# Editing a helical minibinder against PhaE

The target is the poly(3-hydroxyalkanoate) polymerase subunit PhaE of Candidatus Methylumidiphilus alinenensis, or possibly one domain of it.

Target sequence: MDKGLEFFDAWAKTQKEFLETSINTQETFRAHWLDSMKKSQESFLSTTGAVDNPHTKEILKLFNAWIGTMINTSELFNGEFVKLQKSWGQTLENQIEQSKEMTKVFSAYIEKAGTK

Starting binder, 63 residues: GFRKEAFRIFFEFLLNRQERLFEREFREKYGKSPFSPFLYPVFRAYLGHVRKTFYKYLKEFLA

The two are predicted to dock like this:
């Protein structure tokens, strides 16, 4: 009887938990990655300042600029990814609400038909 | 029996409806994004996990 609603509730809970875990894991990964890249950039800038050879120093400056571009690109990607995950969360909540009501109606209909 | 078969058909309808809605949303909101090729595999992995979990629970329900 209520086994259909139990199935639906279990599946809905699993979907929400997986999405939430994925969002938290990605946020943690992005934070650690960005921190590591920024620390690396600081280290290369310090190294560049200590180099006497003008040719080598110029190469290091180009590399530091490239790292900065990588950091900025990664921040833009992370922004798009967060927007996607937020949109998924909103769509999932709406879907679950609508589908739960449909399941209640269907369950009542099948129960009524089956008891005859 | 009849009730379990009816629920199986109904729940598969819910799964397929949900997948179509998520695919439409991804296409409309991110299909033109330059990051779309990198976002799509993550999106597909999510859908795959949801589908796999659905059939796991459905098997238990039908048992």
């Amino acid at each position: 009887m209520d086994k259909g609603l139990e199935f639906f509730d279990a599946w809905a809970k699993t979907q929400k938990e997986f999405l939430e875990t994925s969002i938290n894991t990605q946020e943690t990964f992005r934070a650690h990655w960005l921190d590591s890249m920024k620390k690396s950039q600081e280290s290369f800038l310090s190294t560049t300042g200590a180099v006497d050879n003008p040719h080598t120093k110029e190469i290091l400056k180009l590399f530091n600029a490239w790292i900065g571009t990588m950091i900025n690109t990664s921040e833009l990607f992370n922004g798009e990814f967060v927007k996607l995950q937020k949109s998924w969360g909103q769509t999932l909540e709406n879907q679950i609400e609508q589908s739960k009501e449909m399941t209640k109606v269907f369950s009542a209909y099948i129960e009524k038909a089956g008891t005859k | 029996g009849f009730r379990k078969e009816a629920f199986r058909i109904f729940f598969e309808f819910l799964l397929n409806r949900q997948e179509r809605l998520f695919e439409r949303e991804f296409r409309e909101k991110y299909g033109k994004s330059p990051f779309s090729p990198f976002l799509y595999p993550v999106f597909r992995a999510y859908l795959g996990h949801v589908r796999k979990t659905f059939y796991k629970y459905l098997k238990e329900f039908l048992a």

The site is a long helical surface, rich in aromatic residues and interspersed with serines, threonines and glutamines. Binder helix 1 runs mainly along target S87 to E111. Its end and the following loop meet target L76 to L84, and helix 2 returns past target W88 to lie along target K3 to L19.

All structures and binding effects here are a prediction model's presumably reasonable guesses, not measurements. Each variant is compared with the working design, the best so far, and edits always name binder residues.

## 1. F7W+V42K

Binder F7, early in helix 1, touches target G4, F106, S107 and I110, while binder V42 in helix 2 meets target F81. Computed binding goes up, and both edits enter the working design. The tryptophan trades target I110 for T103, and the lysine adds target F77. Either the broader ring or lysine's long aliphatic stem could improve packing.

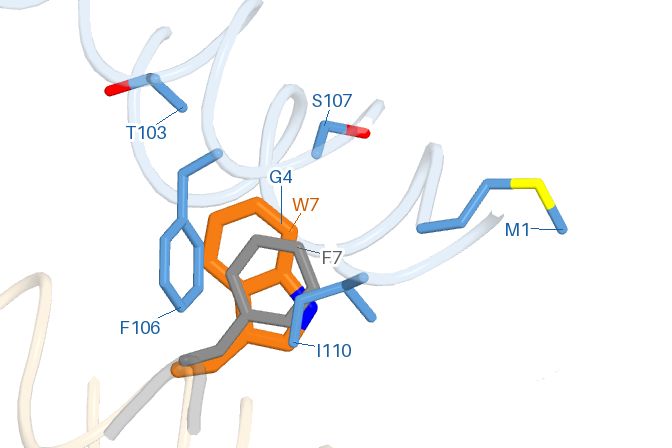
F7W beside target G4, T103, F106 and S107, with the old side chain gray, the new one orange and target residues blue. Dashes in these pictures mark polar contacts in a single prediction; the text follows the consensus of the predictions, so the two can differ.

## 2. F10M+L58M+F61L

Binder F10 rests on target M102, T103 and F106. At the end of helix 2, L58 and F61 share target F7, with the ring also reaching target K3 and G4. Predicted affinity decreases sharply. Binder M58 keeps its partner, but M10 loses target T103 and L61 loses target G4. One or both rings probably supply coverage that aliphatic chains cannot.

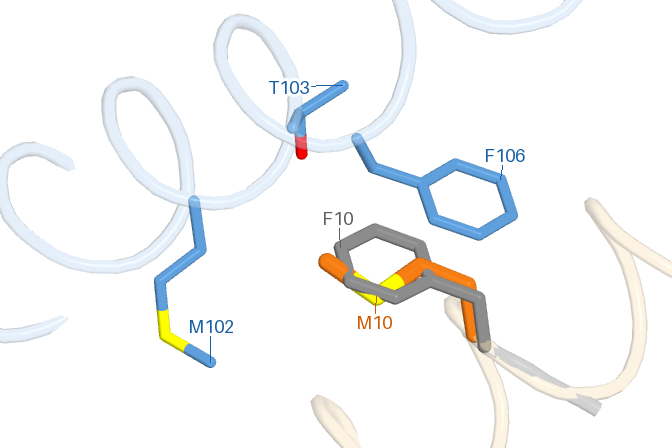
F10M with target M102, T103 and F106.

## 3. W7Q+F11Y+L39N

Binder W7 lies against target G4, T103, F106 and S107, binder F11 against target G4, F7 and T103, and binder L39 against target F77, F81 and L84. The combination is predicted to be severely damaging. The binder cannot be placed reliably, so its new contacts are unknown. Making these packing positions more polar is a plausible cause.

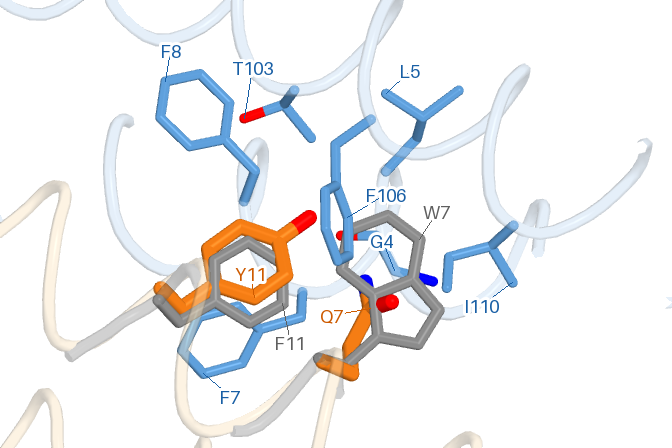
F11Y+W7Q laid onto the earlier design's pose, near target G4, F7, T103 and F106.

## 4. F10Y+F11L

In helix 1, F10 covers target M102, T103 and F106, and its neighbour F11 covers target G4, F7 and T103. Computed binding goes down. The tyrosine hydrogen-bonds to target T103 but leaves M102, and the leucine retains only target F7. The new polar contacts apparently do not repay the lost packing.

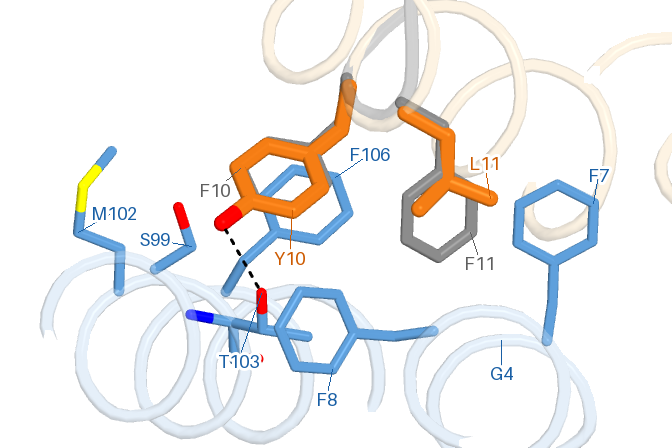
F10Y+F11L among target G4, F7, M102, T103 and F106.

## 5. A6V+H49V

Binder A6 in helix 1 only grazes target F106 and I110, and binder H49 in helix 2 leans on target F18. The pair is predicted to be tolerated, without a gain, and is not kept. The valines contact target F106 and F18 respectively, so they seem to offer much the same packing.

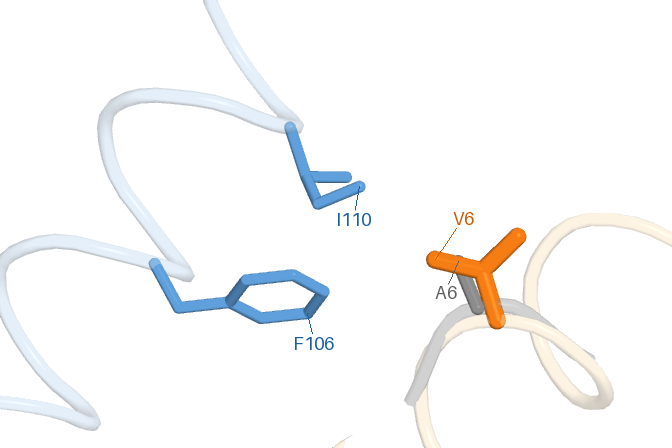
A6V next to target F106 and I110.

## 6. E25Q+Y46W

Binder E25 hydrogen-bonds to target S87 and T91, while binder Y46 sits among target F18, L19 and W88. Predicted affinity is essentially unchanged, and the working design stays. Glutamine preserves those bonds, suggesting that the charge is dispensable. The tryptophan exchanges target W88 for L92, perhaps an even trade.

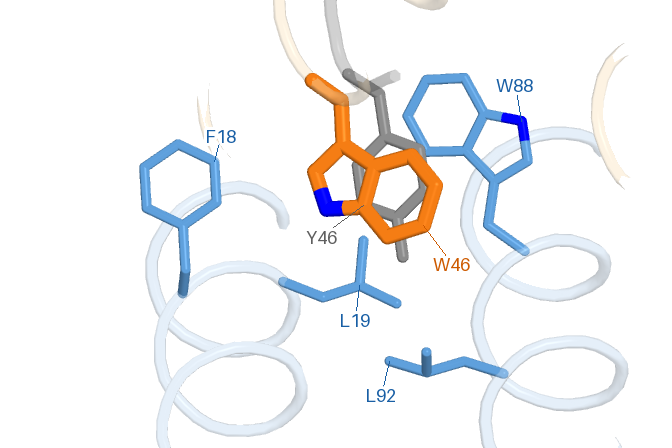
Y46W with target F18, L19, W88 and L92.

## 7. R17D+L39M

Midway along helix 1, R17 hydrogen-bonds to target Q95 and Q98. Binder L39 occupies the patch formed by target F77, F81 and L84. These edits are expected to hurt. Methionine keeps the leucine's partners, whereas aspartate makes no lasting contact. That points to the loss of arginine's reach and donor groups, though the edit is not isolated.

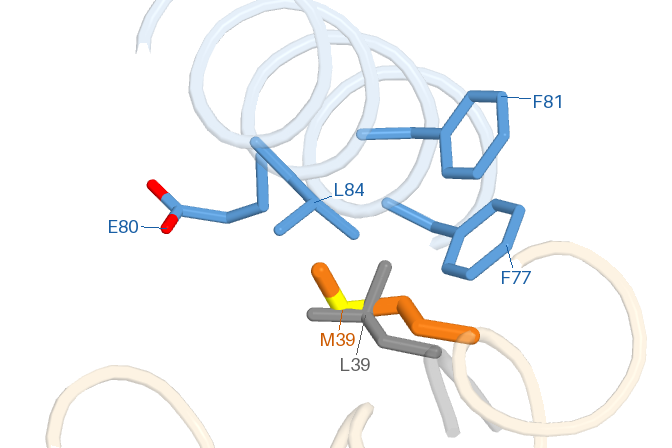
L39M against target F77, E80, F81 and L84.

## 8. F13H+F22K+F54L

Binder F13 touches target M102, binder F22 meets target W88, T91 and L92, and binder F54 lies on target F7 and W11. Computed binding falls steeply. The histidine and lysine make only glancing contacts, and the leucine shifts from target F7 toward T14 and Q15. Removing so much aromatic surface while bringing a charge to a largely nonpolar patch probably explains it.

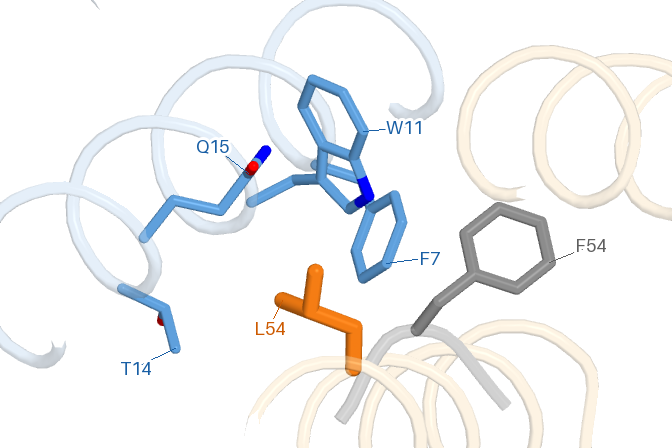
F54L near target F7, W11, T14 and Q15.

## 9. F10Y+F54Y+Y57K

Binder F10 contacts target M102, T103 and F106, and binder F54 contacts target F7 and W11. Binder Y57 spans target F7, A10, W11 and T14, hydrogen-bonding to the threonine. Predicted affinity decreases. Binder Y54 keeps its partners, but the lysine holds only target W11, and binder Y10 again gives up target M102 while bonding to T103. Either loss could be responsible.

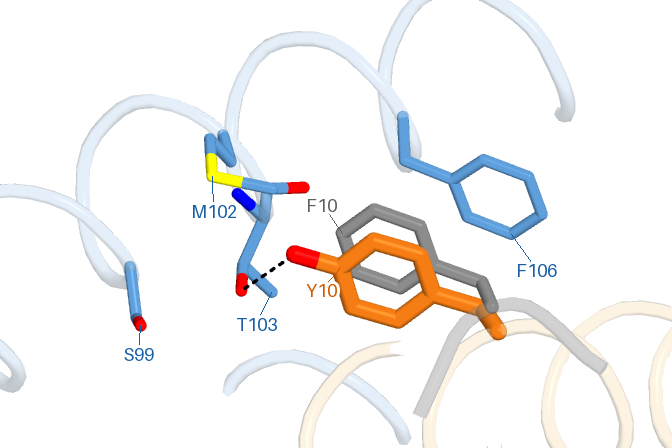
F10Y alongside target S99, M102, T103 and F106.

## 10. F10L+H49Y+T53F

Binder F10 sits over target M102, T103 and F106; in helix 2, H49 touches target F18 and T53 touches target T14. The variant is expected to hurt badly. No dependable arrangement of the complex emerges, so contacts cannot explain why. Crowding from the larger helix 2 residues and loss of the ring at position 10 are both possibilities.

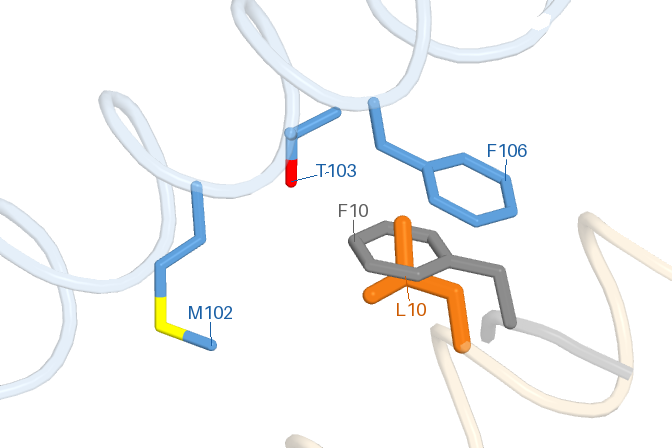
F10L with target M102, T103 and F106.

## 11. F22A+F26L

Late in helix 1, F22 covers target W88, T91 and L92, and binder F26 covers target L84. Shrinking both is predicted to be damaging. The replacements merely brush the target, and binder E25 loses its hydrogen bond to target S87. Binder Y30 finds new hydrogen bonds, but the region is probably left underfilled.

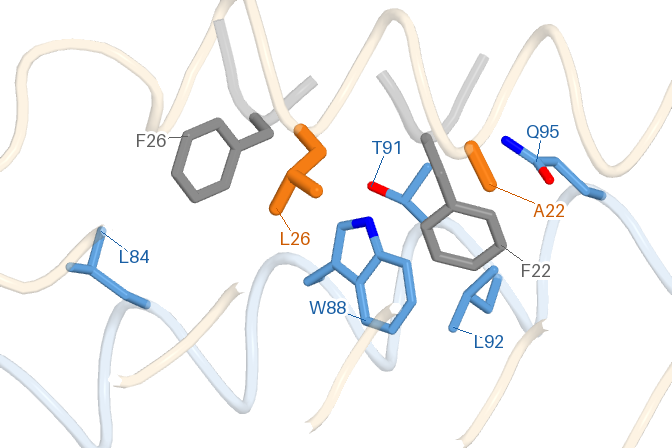
F22A+F26L facing target L84, W88, T91, L92 and Q95.

## 12. E25S+Y57V+L58N

Binder E25 bonds to target S87 and T91. Binder Y57 bonds to target T14 and covers F7, A10 and W11, while binder L58 also touches target F7. Computed binding drops. Serine keeps only the bond to target T91, and valine and asparagine each reach only target F7. Losing the tyrosine's broad footprint is a likely contributor.

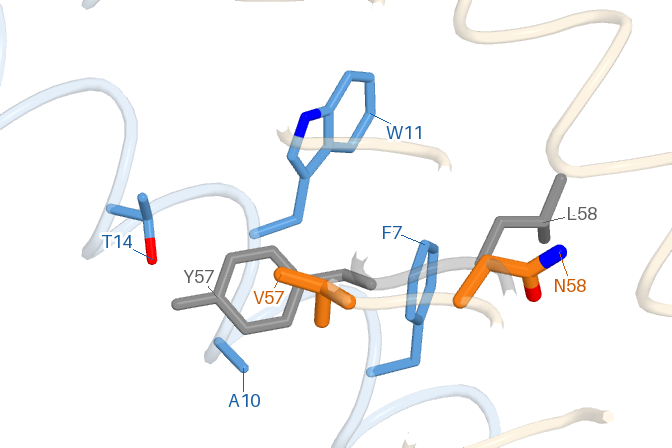
Y57V+L58N beside target F7, A10, W11 and T14.

## 13. L39F+V50M+Y57H

Along helix 2, L39 meets target F77, F81 and L84, binder V50 meets target W11 and Q15, and binder Y57 lies across target F7, A10, W11 and T14. Predicted affinity holds about level, so nothing is carried forward. Phenylalanine adds target E80, and methionine loses target W11. Histidine retains most of the tyrosine's packing and its hydrogen bond to target T14, suggesting that another polar ring can serve.

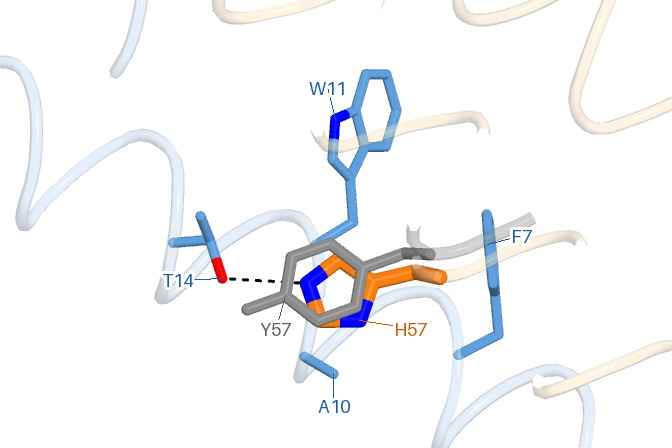
Y57H with target F7, A10, W11 and T14.

## 14. L39R+Y57F

Binder L39 nestles against target F77, F81 and L84, while binder Y57 combines packing around target W11 with a hydrogen bond to T14. Together the edits are expected to hurt. Arginine keeps only target F81; phenylalanine preserves the ring contacts but cannot make the bond. The cost may come from charge on a hydrophobic patch, the missing hydroxyl, or both.

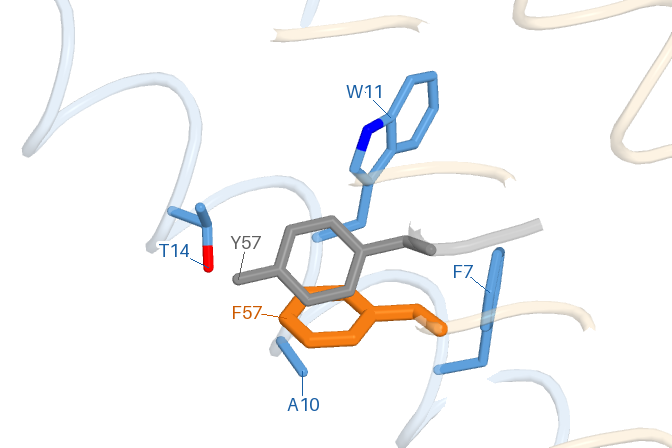
Y57F against target F7, A10, W11 and T14.

## 15. F35I+F38T

In the binder's loop, F35 reaches target T73, L76, F77 and E80, and nearby binder F38 touches target F77. Predicted affinity declines. Isoleucine retains just target F77 and E80, and threonine has no persistent partner. These shorter, branched side chains seem unable to cover this end of the site.

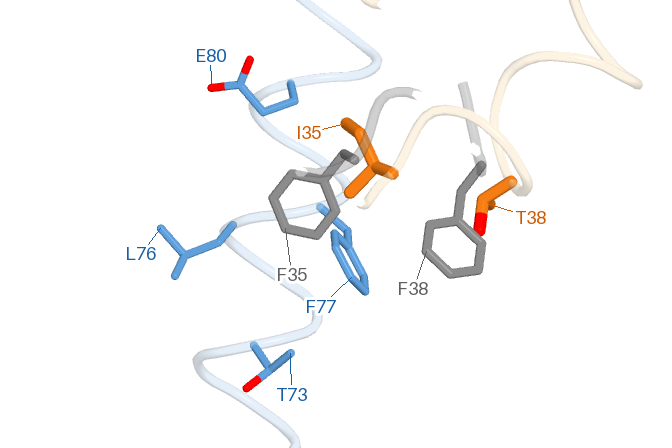
F35I+F38T near target T73, L76, F77 and E80.

## 16. Q18I+F22L+F43H

Binder Q18 hydrogen-bonds to target Q15. Binder F22 and F43 both touch target W88, with the former also on target T91 and L92. The set is predicted to be advantageous and joins the working design.

Isoleucine settles against target W11 and Q95, leucine retains target W88 and T91, and histidine adds a hydrogen bond to target W88 while still lying against it. Binder T53 also gains bonds to target W11 and Q15. New nonpolar and polar contacts may both contribute, and leucine appears to fill position 22 as alanine and lysine do not.

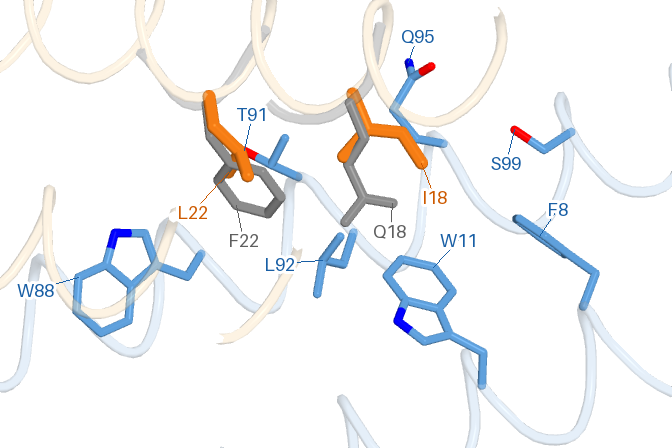
Q18I+F22L among target W11, W88, T91, L92 and Q95.

## 17. R17Q+I18N+E25H

Binder R17 bonds to target Q95 and Q98, binder I18 touches target W11 and Q95, and binder E25 bonds to target T91. Computed binding goes down. Glutamine finds no stable partner, asparagine loses target W11, and histidine only skims target T91. As with aspartate earlier, a shorter residue at position 17 seems unable to replace arginine, though the other edits may share the cost.

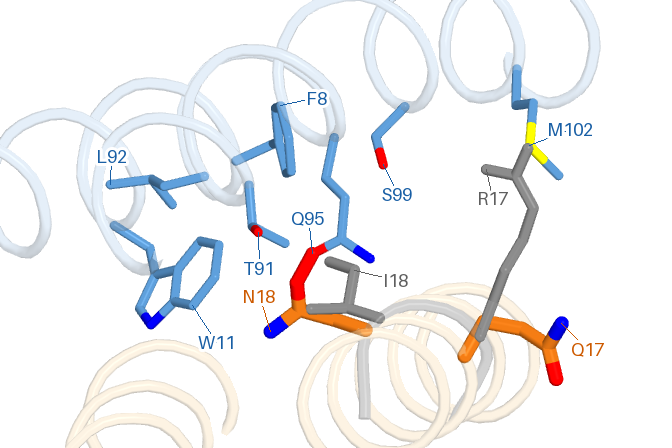
I18N+R17Q with target W11, T91, Q95 and S99.

## 18. L14H+L21A

In helix 1, L14 rests on target S99 and M102, and binder L21 on target T91 and Q95. Predicted affinity increases, and both edits are kept. Histidine preserves the leucine's contacts, adds target F8 and hydrogen-bonds to target S99. Alanine still touches target Q95, while binder R17 gains bonds to target S99 and the Q95 backbone. This richer polar network plausibly drives the gain, perhaps with alanine making room for it.

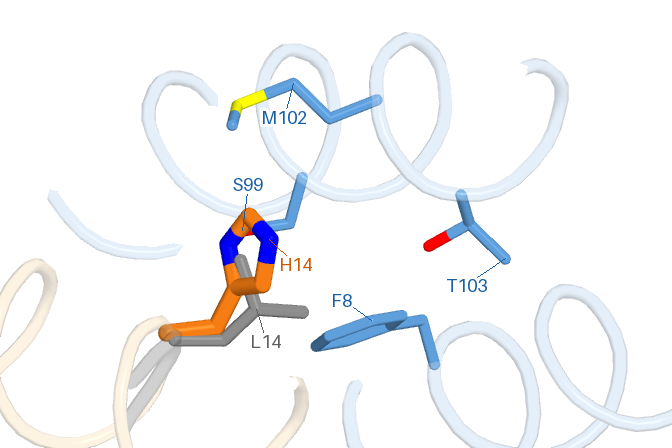
L14H beside target F8, S99, M102 and T103.

## 19. P37K+K42A+Y57H

Binder P37, at the start of helix 2, has no regular partner. Binder K42 touches target F81, and binder Y57 covers target F7, A10, W11 and T14. Computed binding hardly moves, and the edits are not adopted. The new lysine stays free of the target, alanine still meets target F81, and histidine again bonds to target T14. Lysine therefore seems unnecessary at position 42.

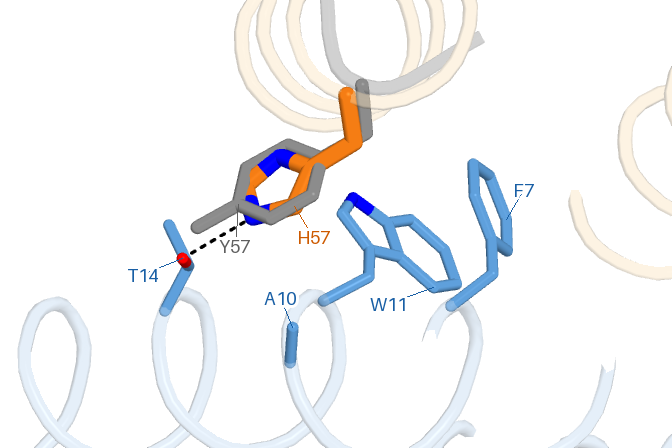
Y57H near target F7, A10, W11 and T14.

## What this target wants from a binder

The best design is variant 18, carrying F7W+L14H+Q18I+L21A+F22L+V42K+F43H. Its computed binding is far better than that of the starting design, and its interface is modelled with confidence.

Final sequence: GFRKEAWRIFFEFHLNRIERALEREFREKYGKSPFSPFLYPKHRAYLGHVRKTFYKYLKEFLA

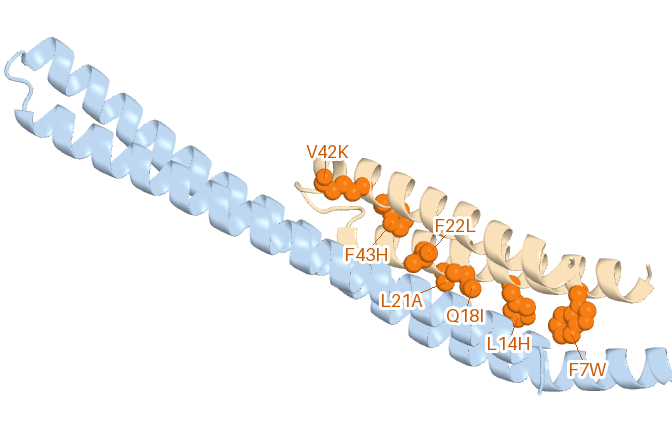
The whole final complex, with the target pale blue, the binder pale orange and side chains that differ from the start as orange spheres.

The predictions favor hydrophobic coverage along the whole site, with hydrogen bonds added where packing survives. Because every variant combines edits, preferences at single positions remain inferences.

At one end, they favor aromatic binder residues: W7, F10 and F11 over the surface formed by target G4, F7, M102, T103 and F106, and binder F54 and F61 around target F7. Binder position 57 suits a ring that can hydrogen-bond to target T14, either tyrosine or histidine. At the other end, the patch of target F77, F81 and L84 is best served by binder F26, F35 and F38, with leucine or phenylalanine at position 39.

In the middle, the favored chemistry is mixed. Binder H14 and R17 bond into the cluster of target Q95, Q98 and S99, binder I18 and L22 cover target W11 and W88 respectively, and binder H43 both contacts and bonds to target W88. Binder positions 6, 21, 37 and 42 appear more permissive.

The predictions disfavor shortening binder R17, putting charged or strongly polar residues at positions 22 and 39, and trimming the rings at either end of the interface. Every variant that replaces binder F10 has lower computed binding, even when tyrosine adds hydrogen bonds there, so a new bond seems most useful when the existing packing stays in place.